The target was a chemoreceptor zinc-binding domain-containing protein from Guyparkeria, possibly just one domain of it.

Target sequence: MSASSQTLPDSFDYQAFIDGFEEVTYWHFDWYSRIMAVLLYNTPRPTLSEHECRFGRFLESHGAPPGRQGEFDKVHQLHVKMHKAADTLITSAEGGEQAEREAFDEFVELQSLFLATCFNLMRDAYSDSCELAQRQGMTPTI

Starting nanobody (VHH), numbered sequentially along the chain: EVQLVESGGGLVQAGGSLRLSCVASGITLSNRFNAWYRQPPGNERDWVATIGKSFSIEADSVKGRFTVSRDNAKNTLYLQMNSLEPEDTATYYCWDHNSGIWGQGTLVTVSS

All structures and outcomes here were computed predictions, not laboratory measurements.

The first candidate changed the binder's Phe55 to Arg in CDR2, where the ring had rested against the target's Leu78, Glu109, Leu110 and Leu113. The thing to know about this mutation is that it greatly weakened the predicted interaction relative to the parent, the best design so far. No reliable pose emerged, probably because a charged group suited the leucine patch poorly.

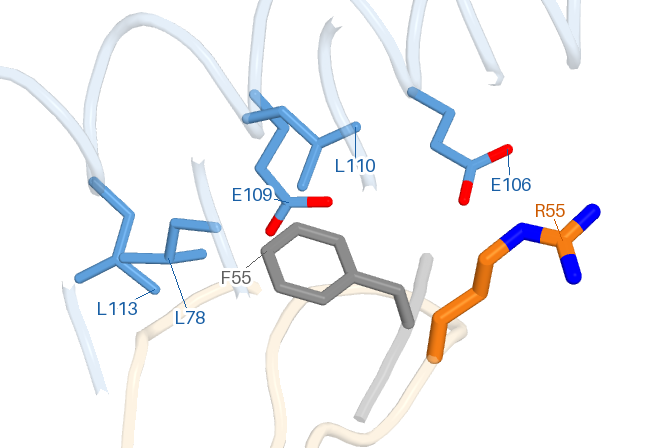
Phe55 to Arg, overlaid on the parent's pose near target Leu78, Glu109, Leu110 and Leu113, with the old side chain gray, the new one orange and the target blue. Here and below, any dashes link polar atoms that lie close in one sampled model; the description keeps to bonds found in a majority of the models.

The next candidate combined Phe33 to Ile, Phe55 to Lys and His97 to Arg. In CDR1, Phe33 had packed against the target's Glu109 and Leu113; Phe55 had covered the leucine patch, and His97 in CDR3 had grazed target Ala116 and Asn120. Introduced into this binder, the set was a major setback for predicted binding. Its placement was uncertain. A charge at position 55 was again a suspect, though not an isolated one.

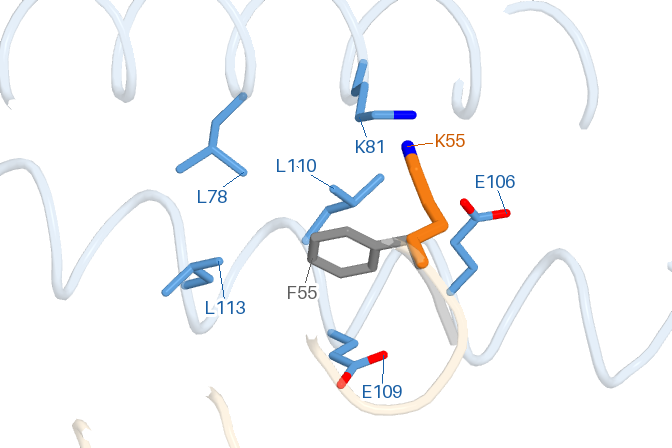
Phe55 to Lys, overlaid on the parent's pose near target Leu78, Glu109, Leu110 and Leu113.

Glu58 to Asp shortened a CDR2 residue whose backbone had hydrogen-bonded to the target's Gln77. The variant's modelled interaction kept roughly the parent's strength, and the parent stayed. The bond survived, as might be expected of a contact that did not use the side chain.

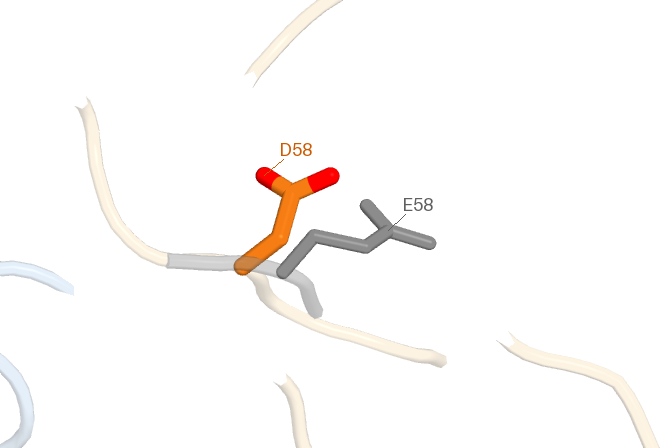
Glu58 to Asp, with no target residue near enough to be drawn.

Ser54 to Lys, Ile57 to Asp and Ala59 to Ile came together in CDR2. Ser54 had touched the target's Glu106 and hydrogen-bonded to Glu109, Ile57 had lain against target Leu78 and Lys81, and Ala59 had brushed target Gln77. The main point about this combination was that it sharply weakened the predicted interaction. The binder found no convincing pose. Putting a carboxylate beside the target's Leu78 may have been costly, but the other mutations could also have contributed.

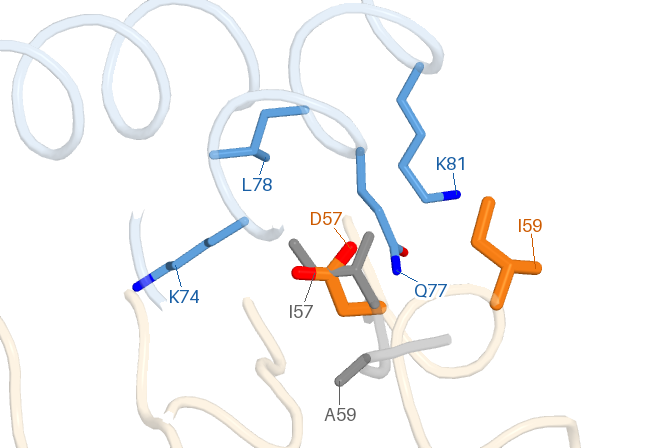
Ile57 to Asp and Ala59 to Ile, overlaid on the parent's pose near target Lys74, Gln77, Leu78 and Lys81.

Phe33 to Leu replaced the ring that had met the target's Glu109 and Leu113. In this binder it was a neutral change for predicted binding and was not kept. Leucine reached the same residues, suggesting that a nonaromatic hydrophobic side chain could do the job. Small shifts elsewhere included a new hydrogen bond from binder Tyr37 to target Lys74 and the loss of one from binder Ser54 to target Glu109.

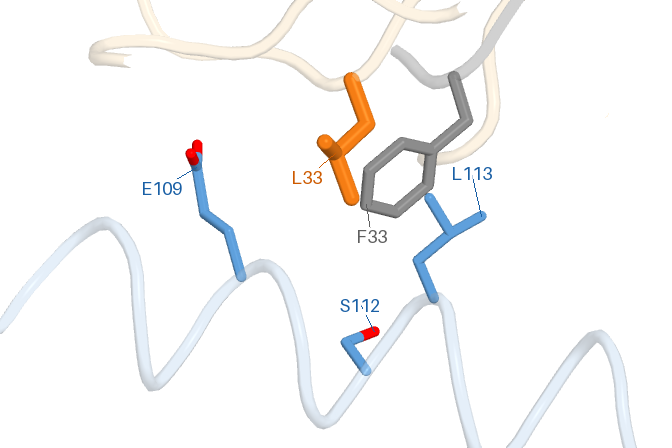
Phe33 to Leu beside target Glu109, Ser112 and Leu113.

Another CDR2 candidate carried Thr50 to Glu, Ile57 to Pro and Glu58 to Asn. Thr50 had only skimmed the target's Lys74 and Leu113, while Ile57 had packed against target Leu78 and Lys81, and Glu58 had bonded to target Gln77. The computed interaction held about the parent's strength, so the parent remained. The pose, however, was different: Glu50 formed salt bridges with the target's Arg54 and Arg57, Pro57 leaned on that same Arg57, and Asn58 had no stable partner. The tie therefore said little about what the original site tolerated.

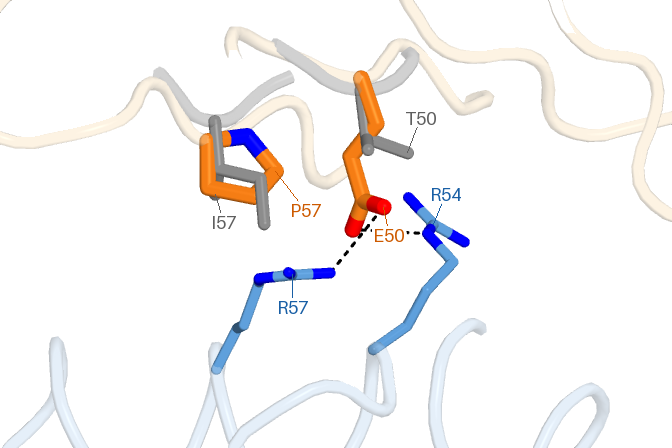
Ile57 to Pro and Thr50 to Glu near target Arg54 and Arg57, with the parent overlaid on the new pose.

Trp95 to Asp altered a CDR3 residue that had made no lasting contact with the target. The thing to know is that it left the predicted interaction essentially alone, and it was not adopted. Aspartate made no steady contact either, which probably explained why so drastic a swap mattered so little.

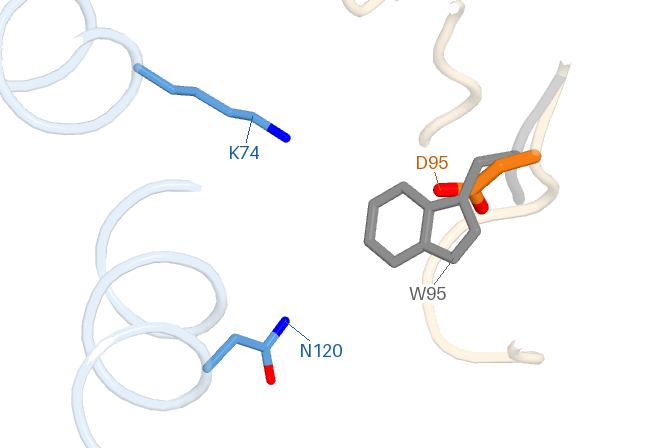
Trp95 to Asp near target Lys74 and Asn120.

Phe33 to Lys, Thr50 to Ser and Ala59 to Pro were tried together. Phe33 had packed against the target's Glu109 and Leu113, while the other two had lightly touched target Lys74 and Leu113, and Gln77, respectively. These mutations were a setback for modelled binding. Lys33 kept the same neighbors but formed no salt bridge, and Ser50 no longer reached target Leu113. The backbone bond from binder Glu58 to target Gln77 also disappeared, perhaps disturbed by the adjacent proline.

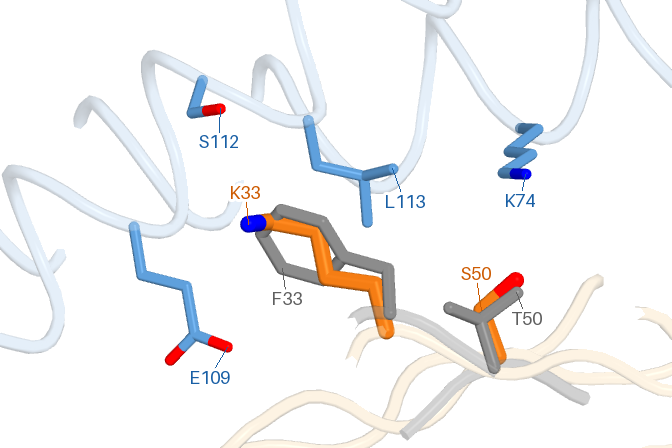
Phe33 to Lys and Thr50 to Ser near target Lys74, Glu109, Ser112 and Leu113.

Ile57 to Val trimmed the side chain that had sat against the target's Leu78 and Lys81. The variant's predicted interaction stayed level with that of the parent, which was retained. Valine packed against target Gln77 and Lys81 instead. Binder Glu58 lost its backbone bond while Phe55 picked up target Glu106, changes that may have balanced out.

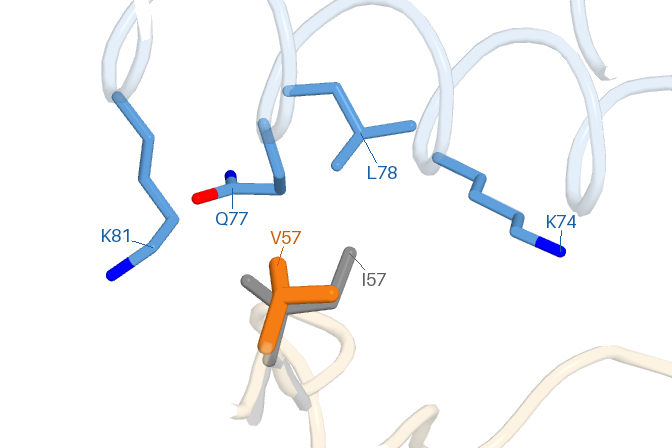
Ile57 to Val beside target Lys74, Gln77, Leu78 and Lys81.

Gly52 to Ala added a methyl group in CDR2, where glycine had scarcely reached the target's Glu109. What mattered about this mutation was that it strengthened the predicted interaction, making this candidate the parent. Ala52 now packed against that glutamate. Binder Phe33 also gained contact with target Ser112, Thr50 with target Leu113, and His97 hydrogen-bonded to target Asn120. The methyl plausibly filled a small gap or steadied the loop.

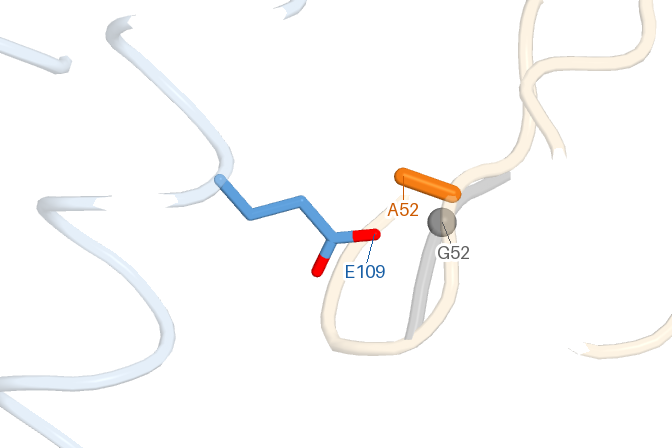
Gly52 to Ala beside target Glu109.

Phe33 to Trp, Ala52 to Val and Ser56 to Arg all added bulk. Phe33 had contacted the target's Glu109, Ser112 and Leu113, Ala52 had met Glu109 too, and Ser56 in CDR2 had lacked a steady partner. Together they were a severe setback for computed binding. No dependable pose was found. Crowding around the target's Glu109 was one possibility, although no single mutation could be blamed.

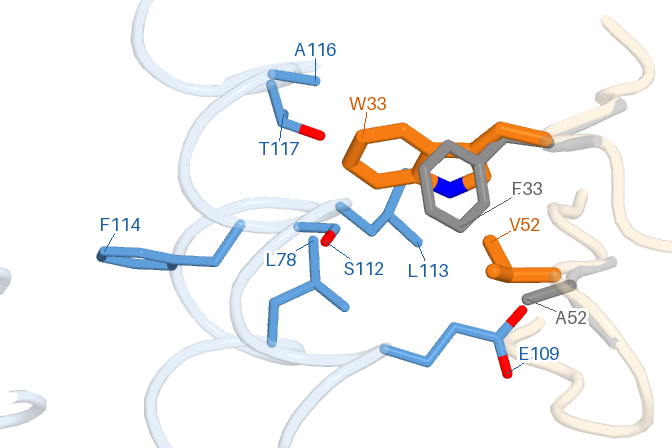
Phe33 to Trp and Ala52 to Val, overlaid on the parent's pose near target Glu109, Ser112, Leu113 and Ala116.

Ser56 to Ala removed the hydroxyl from that unengaged residue. The variant roughly matched the parent's predicted strength and did not replace it. Alanine also stayed clear of the target, so the hydroxyl had apparently contributed little.

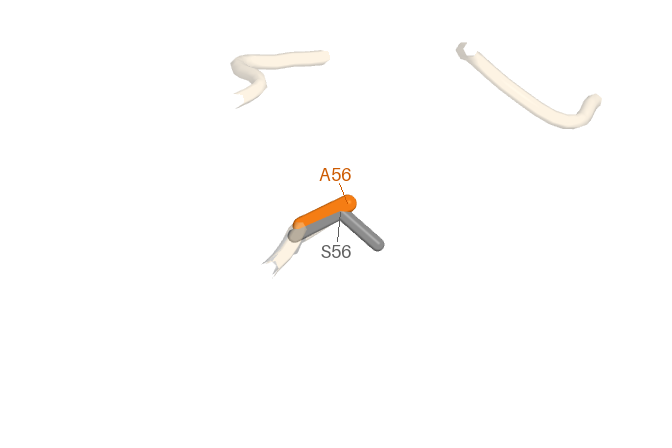
Ser56 to Ala, with no target residue within drawing range.

The following candidate joined Ser54 to Arg with His97 to Gln and Gly100 to Asp in CDR3. Ser54 had engaged the target's Glu106 and Glu109, His97 had touched target Ala116 and bonded to Asn120, and Gly100 had made no stable contact. The thing to know about this set is that it strengthened the modelled interaction, and it passed into the new parent. Arg54 formed salt bridges with the target's Glu102, Asp105 and Glu109, keeping its backbone bond to Glu109. Gln97 hydrogen-bonded to target Lys74, Thr117 and Asn120, and Asp100 paired with target Arg123. Better matching of charges and polar groups likely helped, but the credit could not be divided.

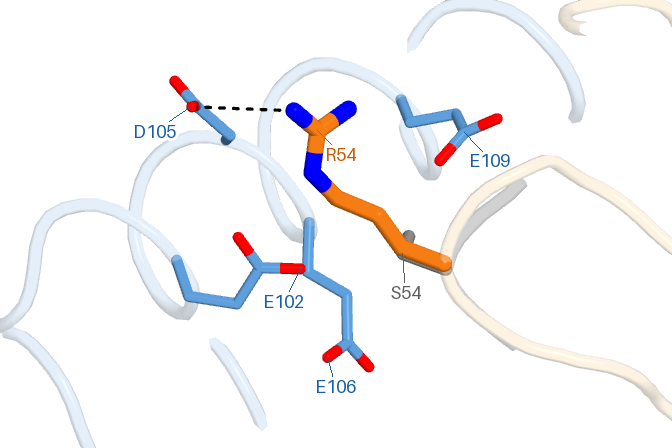
Ser54 to Arg beside target Glu102, Asp105, Glu106 and Glu109.

Asn34 to Leu, Phe55 to Met and Glu58 to Tyr came next. Asn34 in CDR1 had no regular partner, Phe55 by then spanned the target's Lys81, Glu106, Glu109, Leu110 and Leu113, and Glu58 held its backbone bond to target Gln77. Introduced together, they were an improvement for predicted binding and were carried forward. Leu34 stayed off the target, Met55 touched only target Glu109 and Leu110, and Tyr58 preserved the backbone bond. Binder Phe33, Ile57 and Trp95 gained packing with target Ala116, Lys74 and Asn120, respectively, while Phe33's packing and Arg54's salt bridge with target Glu109 were lost. Flexible, nonpolar methionine may have let the binder settle differently, though the contacts did not clearly explain the gain.

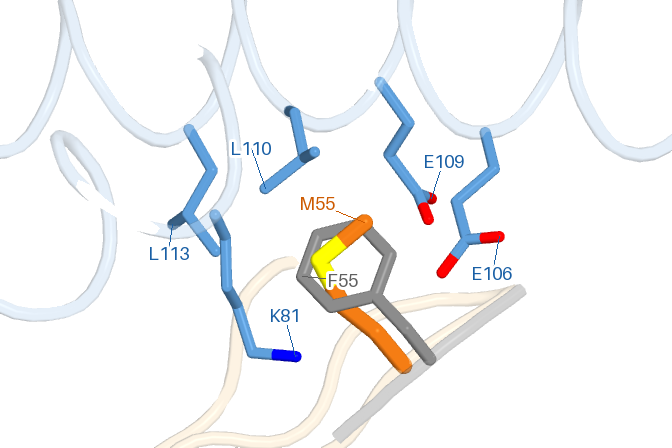
Phe55 to Met near target Lys81, Glu106, Glu109, Leu110 and Leu113.

One candidate grouped Phe33 to Tyr, Arg54 to Asn and Asp100 to Val. Phe33 had lain on the target's Ser112, Leu113 and Ala116, while Arg54 and Asp100 had formed salt bridges with target Asp105 and Arg123, respectively. The predicted interaction lost a great deal of strength against the parent. Tyr33 hydrogen-bonded to target Ser112 and Asn54 to target Glu109, but Val100 only grazed the target. The new bonds probably could not make up for the missing charge pairs.

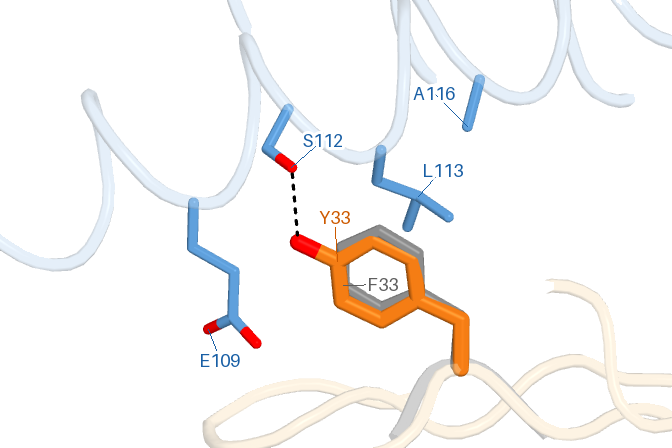
Phe33 to Tyr beside target Glu109, Ser112, Leu113 and Ala116.

Ala52 to Lys put a long, positive side chain where a methyl had met the target's Glu109. The key point was that it weakened the predicted interaction drastically. Lys52 did form a salt bridge with that glutamate, and new hydrogen bonds appeared elsewhere. However, binder Phe33 lost target Ala116, framework Trp47 lost target Gly70, and Thr50 lost its hydrogen bond to target Lys74. The lysine was probably too large and shifted the binder.

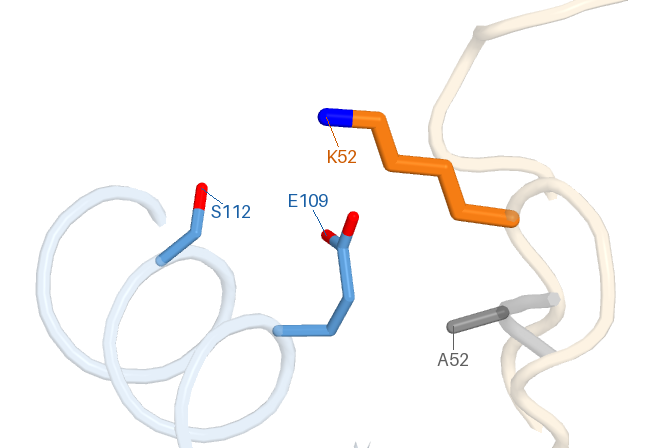
Ala52 to Lys beside target Glu109 and Ser112.

Phe33 to Gly, Lys53 to Asp and Arg54 to Tyr were made together. Phe33 had covered the target's Ser112, Leu113 and Ala116, Lys53 in CDR2 had bonded through its backbone to target Glu109, and Arg54 had paired with target Asp105. In this binder they were a setback for computed binding. Gly33 hardly reached target Leu113, Asp53 kept the backbone bond but brought a negative charge near target Glu109, and Tyr54 offered target Asp105 a hydrogen bond in place of a salt bridge. Lost packing and poorer charge matching were both plausible causes.

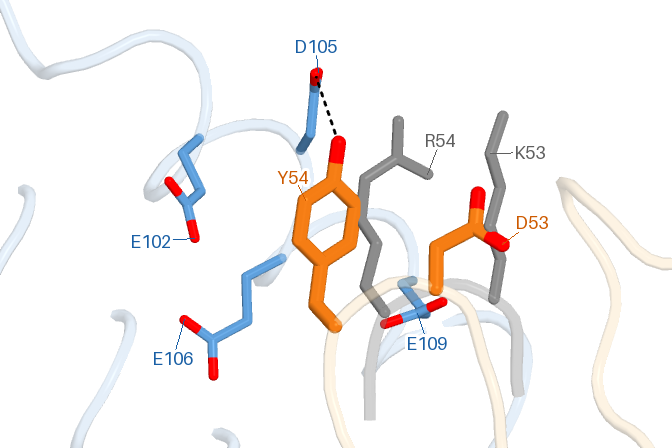
Arg54 to Tyr and Lys53 to Asp near target Glu102, Asp105, Glu106 and Glu109.

Arg32 to His changed a CDR1 residue that had no consistent target contact. The variant's modelled interaction kept about the strength of the parent, which stayed in place. Histidine likewise found no partner, suggesting that the position lay outside the interface.

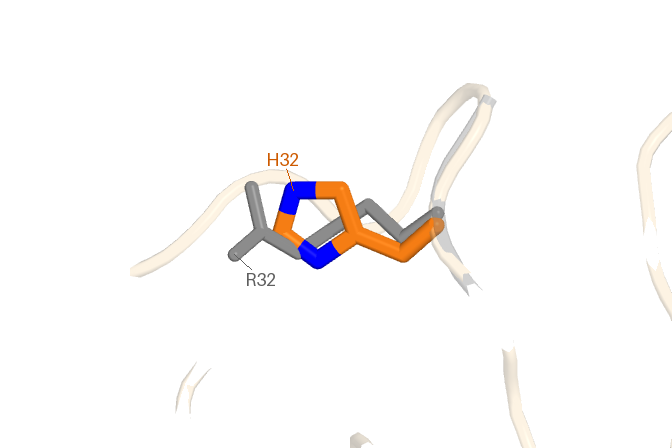
Arg32 to His, with no target residue close enough to show.

The best design overall carried Asn34 to Leu, Gly52 to Ala, Ser54 to Arg, Phe55 to Met, Glu58 to Tyr, His97 to Gln and Gly100 to Asp. It was predicted to bind far better than the starting nanobody, with a confidently modelled interface.

Final sequence: EVQLVESGGGLVQAGGSLRLSCVASGITLSNRFLAWYRQPPGNERDWVATIAKRMSIYADSVKGRFTVSRDNAKNTLYLQMNSLEPEDTATYYCWDQNSDIWGQGTLVTVSS

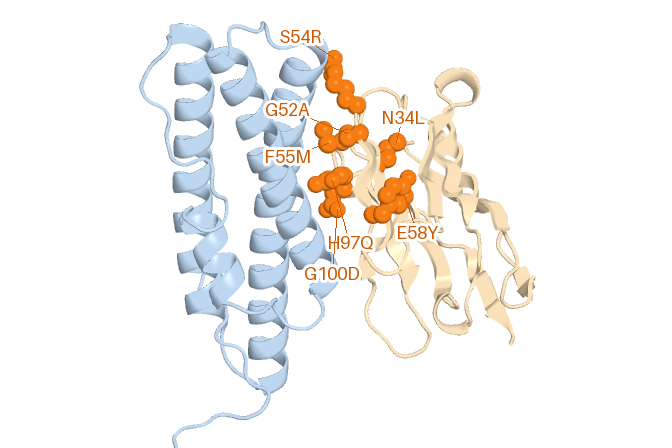
The final complex, with the target pale blue, the binder pale orange and the side chains that differ from the start as orange spheres.

Against this largely helical site, the predictions favored nonpolar packing flanked by matched charges. The binder's packing came from Phe33 (leucine had served earlier) on target Leu113, Met55 on target Leu110, Ile57 on target Leu78 and Lys81, and Trp47 and Thr50 around target Lys74. Position 52 did best with a small alanine against target Glu109, while the backbones of binder residues 53 and 54 bonded to that glutamate and the backbone of 58 to target Gln77. The favored polar set, tested only in combinations, was Arg54 facing the target's acidic patch around Asp105, Gln97 among target Lys74, Thr117 and Asn120, and Asp100 opposite target Arg123. The clearest things to avoid were a positive charge at binder position 55 and a long side chain at 52, even one that made a salt bridge. Combined mutations also argued, less firmly, against glycine or lysine at 33, an acid at 53 or 57, and giving up the charge pairs at 54 and 100.